An exposed β-strand edge poses a chemical problem: its backbone can hydrogen-bond to a partner, but that partner must also accommodate the acidic, basic and nonpolar side chains around it. Here the site belongs to a bacterial archease, and the partner is a 74-residue minibinder. All structures and binding effects described are computed, with no experimental measurements behind them.

Target sequence: MQRYRFLKHTADAKFQAFGRTLEEAFSNTAIAMVSLMWDWEKIEKREIIQVEAEGKDLKQLLVIFLEEAIYLLDTKNFLLSSAERVKIERRGRHYLLRALFKGDRYSDKYKIFGNVKAITYNEMKIKSNDFFMIQVVVDM

Starting binder sequence: QEEFERLLAEARKEFSDRFGGDLTDEDLDEFMDLGWEIADLARERGYKLRFILIFSDKDDPLKELKFEIRKRKR

A model of the two together, with the target as the first chain:
Amino acid sequence: MQRYRFLKHTADAKFQAFGRTLEEAFSNTAIAMVSLMWDWEKIEKREIIQVEAEGKDLKQLLVIFLEEAIYLLDTKNFLLSSAERVKIERRGRHYLLRALFKGDRYSDKYKIFGNVKAITYNEMKIKSNDFFMIQVVVDM
Amino acid sequence: QEEFERLLAEARKEFSDRFGGDLTDEDLDEFMDLGWEIADLARERGYKLRFILIFSDKDDPLKELKFEIRKRKR
Repeated sequence: MQRYRFLKHTADAKFQAFGRTLEEAFSNTAIAMVSLMWDWEKIEKREIIQVEAEGKDLKQLLVIFLEEAIYLLDTKNFLLSSAERVKIERRGRHYLLRALFKGDRYSDKYKIFGNVKAITYNEMKIKSNDFFMIQVVVDM
Repeated sequence: QEEFERLLAEARKEFSDRFGGDLTDEDLDEFMDLGWEIADLARERGYKLRFILIFSDKDDPLKELKFEIRKRKR
């Protein structure tokens, strides 16, 4: 007999982020993601955190990069306001991303109105034409 | 290991001495350069290192510099 049953309850969000460079598009992707949870413009920039991500391709790099924001939220109550000075380098068989996350620790002055549970590869796009476009679906 | 720990101690001292007040954009650039150089050394030894700057208020003088280090997962 069936031991479990899951009811359908999926809240997904899909967004596109843009940039004149790949780094700018990555930065704006992080901002778009956190905008689902809080108003990033109102988060004070009281902490600056160096972040680093490695991926074997750009999509994996993007997921690991976005997961850093979720990790810092979960472990430090850190609310991202901006991802700045993003640099993406190819090192051998992988990509290395380095950036500064600026933001603040949660406090009652900040409104939280959403929760991103996971970043998915579903429908993920990283395209460059006249500009870079990144499309992401997150599980909420 | 001993070299890495000594480098961390030197970085903390230099950063504290140099960046103990307001950070200019130039100061932040130098922070990035120093921080990434140390992160490269940590990576060579199997660690992930990051620096965290904490300010009393927005654009206020630096309140605290923290280091986080952990074993890298492959």

The binder's first strand pairs with the target's strand from Arg46 to Glu52. Its second helix lies against target Gln50, Arg85, Arg98 and Leu100, while its second strand faces target Tyr71 and Lys76. Each variant is compared with the parent sequence, the best design up to that point. Substitutions are always in the binder.

Would you keep or drop the variant with tyrosine in place of Asp40?

Result: Either way; predicted binding hardly shifts, and the parent sequence stays. Asp40, in the second helix, forms salt bridges with target Arg91 and Arg98, whereas tyrosine finds no steady partner. Binder Asp33 now pairs with Arg98 and binder Met32 packs more widely, which may offset the loss.

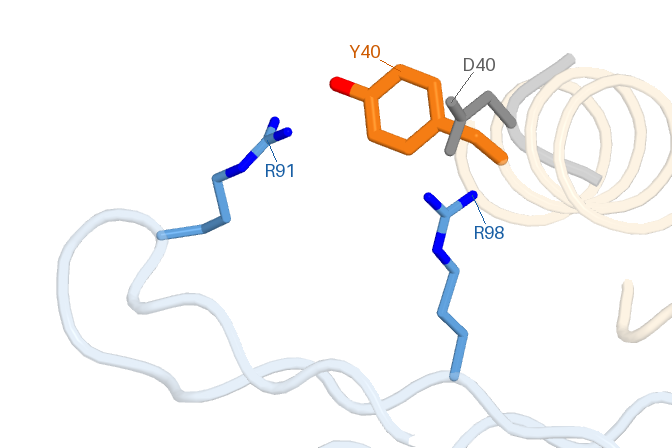
Tyrosine in place of Asp40 near target Arg91 and Arg98, with the old side chain gray, the new one orange and target residues blue. In every panel, a dashed line is a polar contact in that particular model; only those that persist from model to model count as bonds in the text.

Would a variant with glutamate in place of Asp57 be preferred over the parent sequence for engaging the target?

Result: No; neither is predicted to bind better, so the parent stays. Both acids only graze target Arg46 from this loop position, so the extra reach adds no firm contact.

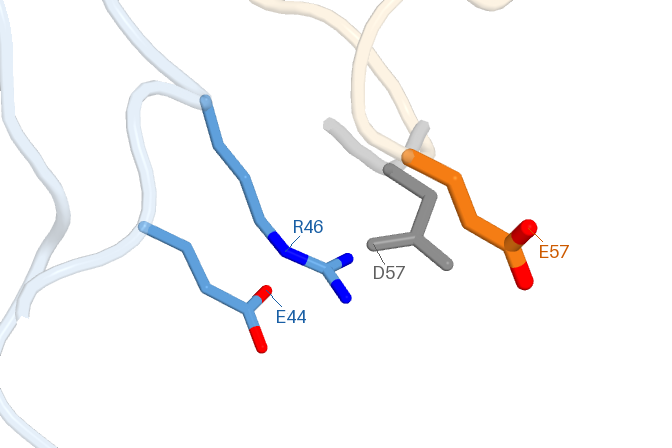
Glutamate in place of Asp57, with target Glu44 and Arg46.

Consider isoleucine in place of Arg70. Does it raise, lower or preserve binding?

Result: It preserves predicted binding and is not carried forward. Arg70, on the second strand, hydrogen-bonds to target Tyr71 and packs against it; isoleucine does neither reliably. Small gains elsewhere, such as binder Leu28 reaching target Ile48, may compensate.

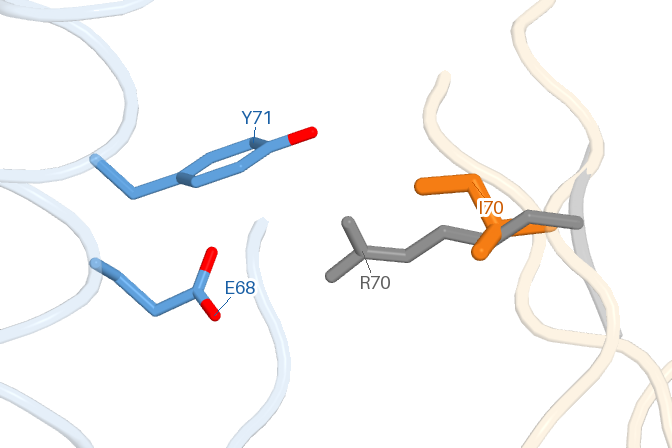
Isoleucine in place of Arg70, with target Glu68 and Tyr71.

Is binding preserved, improved or reduced with glutamate in place of Asp29 and tryptophan in place of Phe51?

Result: Preserved, by prediction, and neither substitution is adopted. Glutamate maintains the helix's salt bridge with target Arg85. On the first strand, tryptophan retains the backbone pairing and packing with target Gln50, and its larger ring also reaches target Leu100. That added nonpolar contact brings the pair no evident advantage.

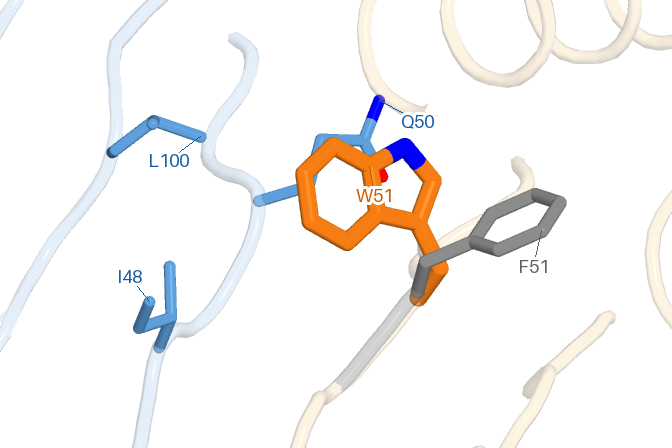
Tryptophan in place of Phe51, with target Ile48, Gln50 and Leu100.

Does histidine in place of the binder's Glu68 disrupt association with the target?

Result: Yes, predicted association is weakened, and the parent stays. This second-strand glutamate forms a salt bridge with target Lys76, which histidine scarcely contacts. Losing a negative charge beside the lysine is the likely cost.

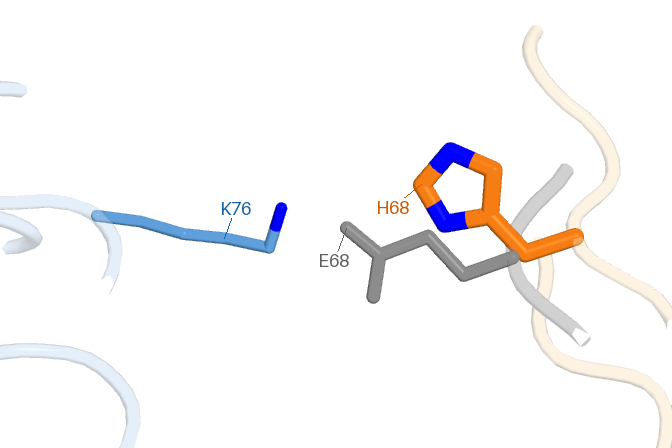
Histidine in place of binder Glu68, with target Lys76.

Does arginine in place of Lys48 weaken or strengthen the binder's grip?

Result: Neither; the modelled grip is essentially unchanged, so lysine stays. At this end of the first strand, both basic residues hydrogen-bond to the backbone of target Glu52 and form a salt bridge with target Glu68. Binder Arg72 loses its salt bridge to Glu52 without apparent penalty.

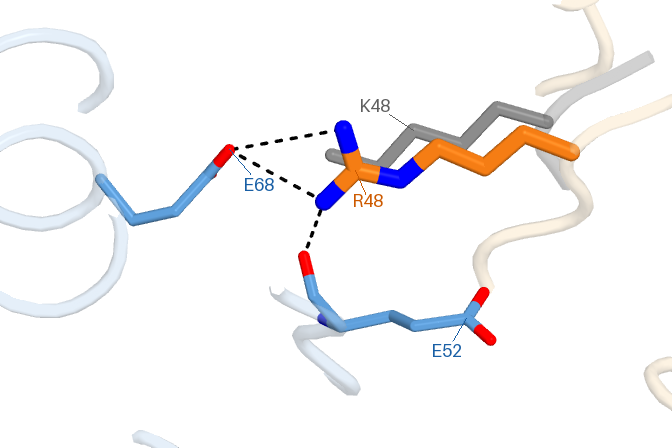
Arginine in place of Lys48, with target Glu52 and Glu68.

Would you keep or drop the variant with tryptophan in place of Phe31 and asparagine in place of Asp57?

Result: Either way; computed binding is about the same, and the parent stays. Phe31 packs against target Gln50 from the helix, while the bulkier tryptophan makes no lasting target contact. Asparagine, like aspartate, only brushes target Arg46. Neither the Phe31 contact nor the loop's charge appears essential here, though the substitutions are not tested separately.

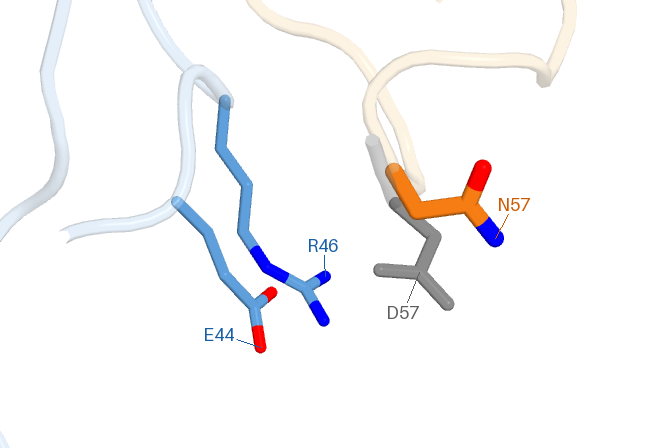
Asparagine in place of Asp57, with target Glu44 and Arg46.

Would a variant with asparagine in place of Phe31 and valine in place of Arg70 be preferred over the parent sequence?

Result: No, the parent is predicted to bind better and is retained. The variant cannot be placed on the target with confidence, so its contacts are unknown. The original residues touch target Gln50 and Tyr71, respectively, yet earlier variants give up each contact harmlessly. A small polar residue at 31 might unsettle the binder's own packing, but neither substitution can be singled out.

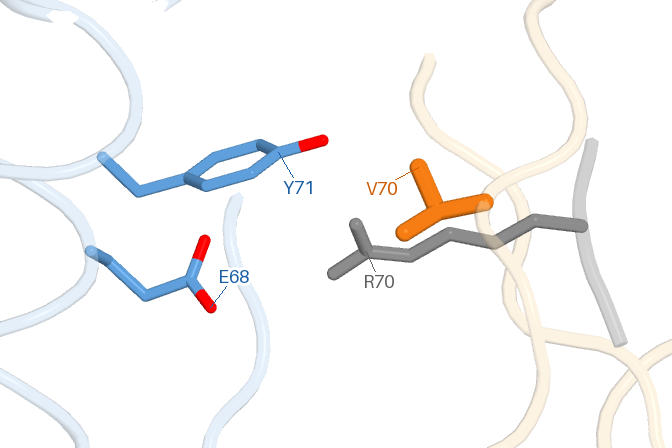
Valine in place of Arg70, with target Glu68 and Tyr71.

Consider glutamate in place of Asp40. Does it raise, lower or preserve binding?

Result: It preserves predicted binding, and aspartate stays. The longer acid holds the salt bridge with target Arg91 but loses the one with Arg98, against which binder Met32 now packs. Together with the tyrosine variant, this suggests a tolerant position, perhaps because exposed salt bridges compete with water.

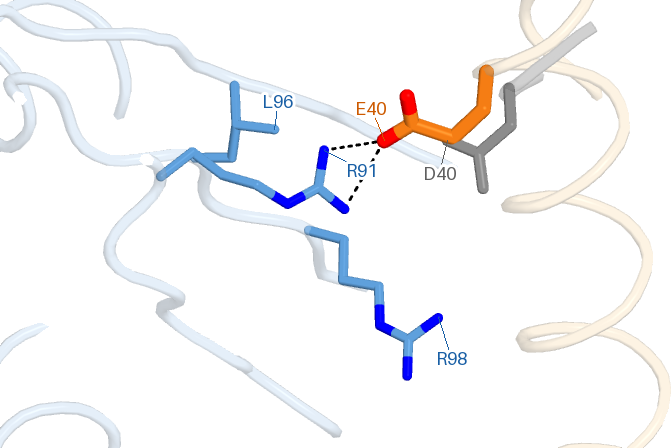
Glutamate in place of Asp40, with target Arg91, Leu96 and Arg98.

Is binding preserved, improved or reduced with tyrosine in place of Lys48?

Result: Preserved in the prediction, leaving the parent unchanged. Tyrosine gives up the salt bridge with target Glu68 but packs against target Glu52 and still hydrogen-bonds to its backbone. Lysine, arginine and tyrosine all make that bond, so it may matter more than positive charge.

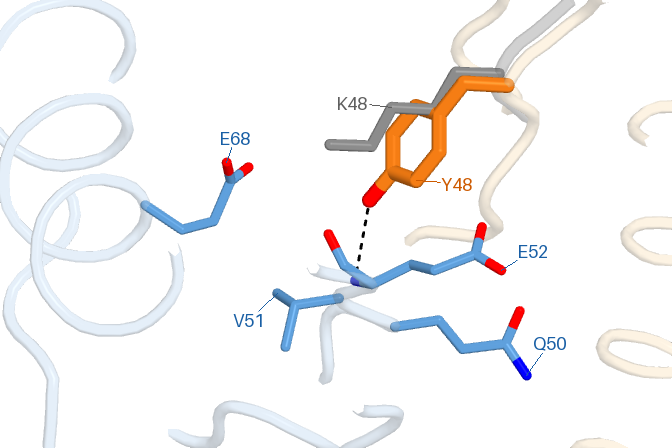
Tyrosine in place of Lys48, with target Gln50, Val51, Glu52 and Glu68.

Does asparagine in place of Arg50 disrupt association with the target?

Result: No, predicted association is promoted, and this variant becomes the parent sequence. Arg50, within the first strand, packs against target Gln50 and forms a salt bridge with target Glu68. Asparagine instead packs against target Ile49 and hydrogen-bonds to the backbone of Gln50. Binder Met32 and Trp36 also gain backbone hydrogen bonds to Gln50, while some contacts lapse, including binder Asp40's with target Arg91. A short amide plausibly suits the strand edge and lets the helix settle against it.

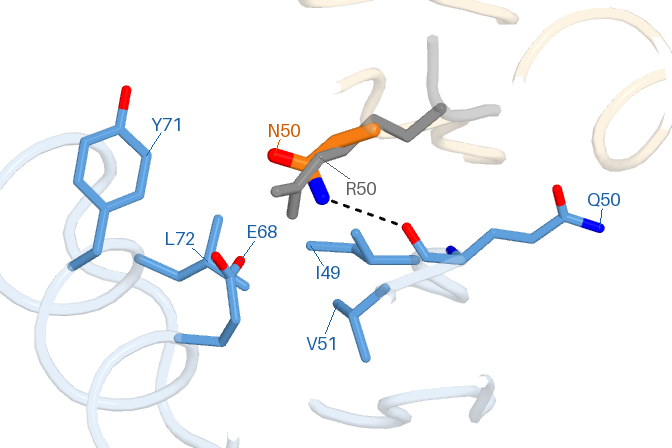
Asparagine in place of Arg50, with target Ile49, Gln50, Val51, Glu68, Tyr71 and Leu72.

Do glycine in place of Asp57 and glutamate in place of Lys66 together weaken or strengthen the grip?

Result: They greatly strengthen the predicted grip, and both join Asn50 in the new parent sequence. Lys66, on the second strand, sits near the like-charged target Arg105; glutamate turns that repulsion into salt bridges with Arg105 and target Lys76. Glycine surrenders the salt bridge that Asp57 makes with target Arg46 in the Asn50 design, but may let the loop bend more easily. This variant cannot divide the credit between them.

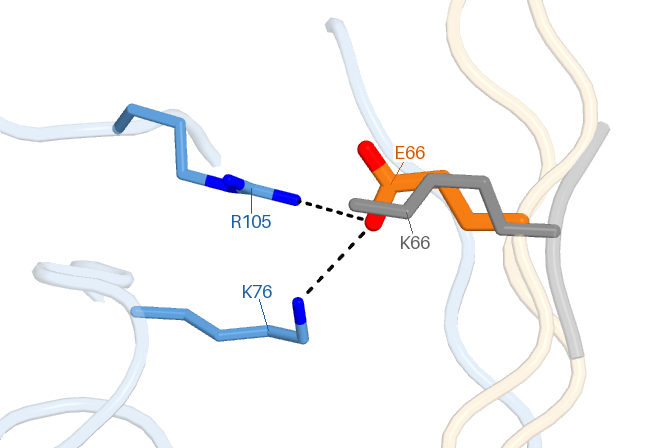
Glutamate in place of Lys66, with target Lys76 and Arg105.

Would you keep or drop the variant with leucine in place of Met32?

Result: Drop it; predicted binding suffers. Both residues pack against target Gln50 and Leu100 from the helix and make a backbone hydrogen bond to Gln50, so the contacts do not explain the difference. Branched leucine may fit less closely than flexible methionine.

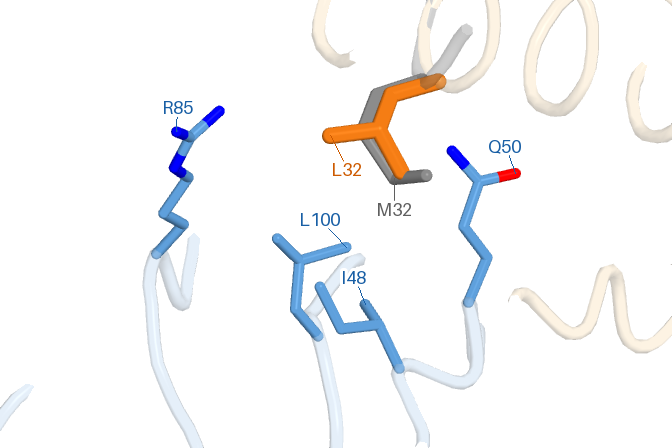
Leucine in place of Met32, with target Ile48, Gln50, Arg85 and Leu100.

Would a variant with glutamine in place of Met32 be preferred over the parent sequence?

Result: No, the parent is predicted to bind far better and stays. Glutamine still touches target Leu100, but hydrogen-bonds to target Arg85 and loses methionine's contacts with target Gln50. The helix's backbone bond to Gln50 also moves from binder Trp36 to Gly35. A polar amide probably suits this partly nonpolar patch poorly; taken with leucine, it suggests that both shape and hydrophobicity count.

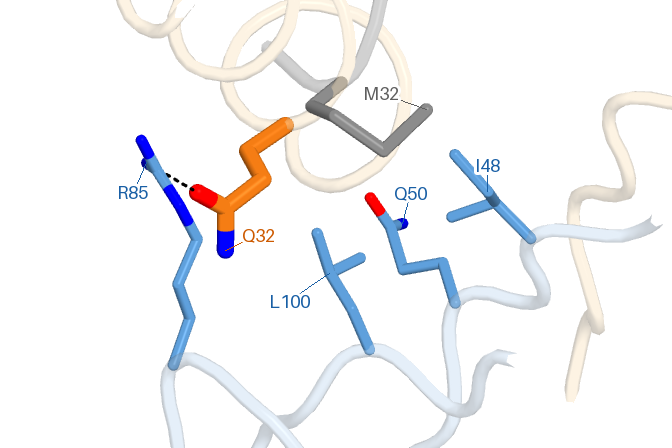
Glutamine in place of Met32, with target Ile48, Gln50, Arg85 and Leu100.

Consider glutamate in place of Gly57. Does it raise, lower or preserve binding?

Result: It lowers predicted binding sharply, so glycine stays. Glutamate forms a salt bridge with target Arg46, which glycine hardly touches, so the contacts point the opposite way from the outcome. Aspartate, glutamate and asparagine behave alike here in earlier variants, perhaps because none offers glycine's backbone freedom. Glycine therefore probably contributes to the earlier paired gain.

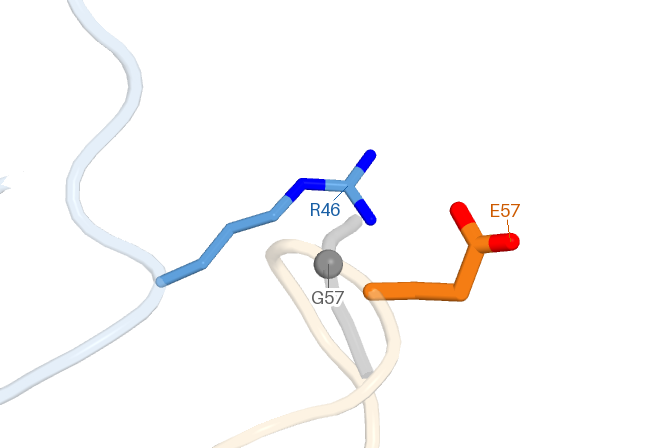
Glutamate in place of Gly57, with target Arg46.

Is binding preserved, improved or reduced with isoleucine in place of the binder's Glu68?

Result: Predicted binding is reduced, and glutamate stays. In this parent it hydrogen-bonds to target Tyr71 and packs against Tyr71 and target Lys76. Isoleucine retains the packing but cannot make the bond, and binder Leu28 and Ile52 lose contacts too. As with histidine, the likely shortcoming is the missing carboxylate beside these polar groups.

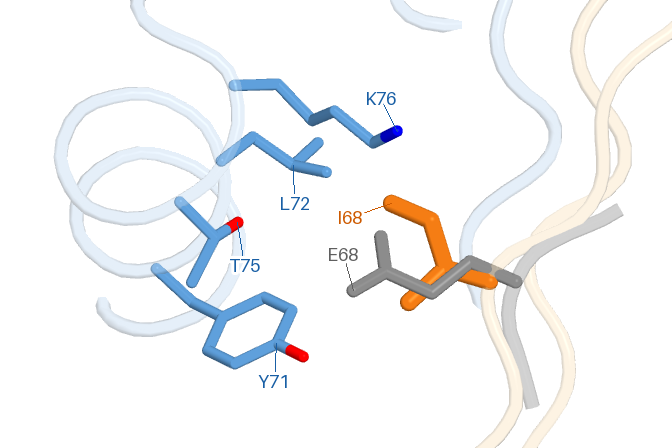
Isoleucine in place of binder Glu68, with target Tyr71, Leu72, Thr75 and Lys76.

The best design overall carries Asn50, Gly57 and Glu66. It is predicted to bind far better than the starting design, and its interface is modelled with confidence.

Final binder sequence: QEEFERLLAEARKEFSDRFGGDLTDEDLDEFMDLGWEIADLARERGYKLNFILIFSGKDDPLKELEFEIRKRKR

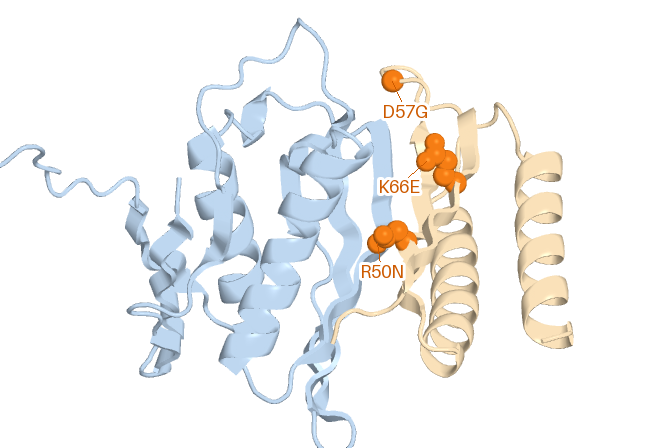
The final complex, with the target pale blue, the binder pale orange and side chains that differ from the start shown as orange spheres.

The predictions favor a binder that pairs its backbone with target Arg46, Ile48 and Gln50 through binder positions 55, 53 and 51, with a short amide at binder position 50 bonding to the same edge. On the helix they favor methionine at 32 against target Gln50 and Leu100, with binder Trp36 packing alongside. On the second strand they favor acids facing target Tyr71, Lys76 and Arg105: Glu68 is supported by single substitutions, Glu66 only in combination with Gly57. The loop is best served by glycine at 57, while binder positions 40 and 48 accept varied chemistry.

The predictions disfavor leucine and especially glutamine at binder position 32, loss of the acid at 68, and asparagine at 31 combined with valine at 70. They also disfavor trading the loop's glycine for glutamate, even though that adds a salt bridge to the target.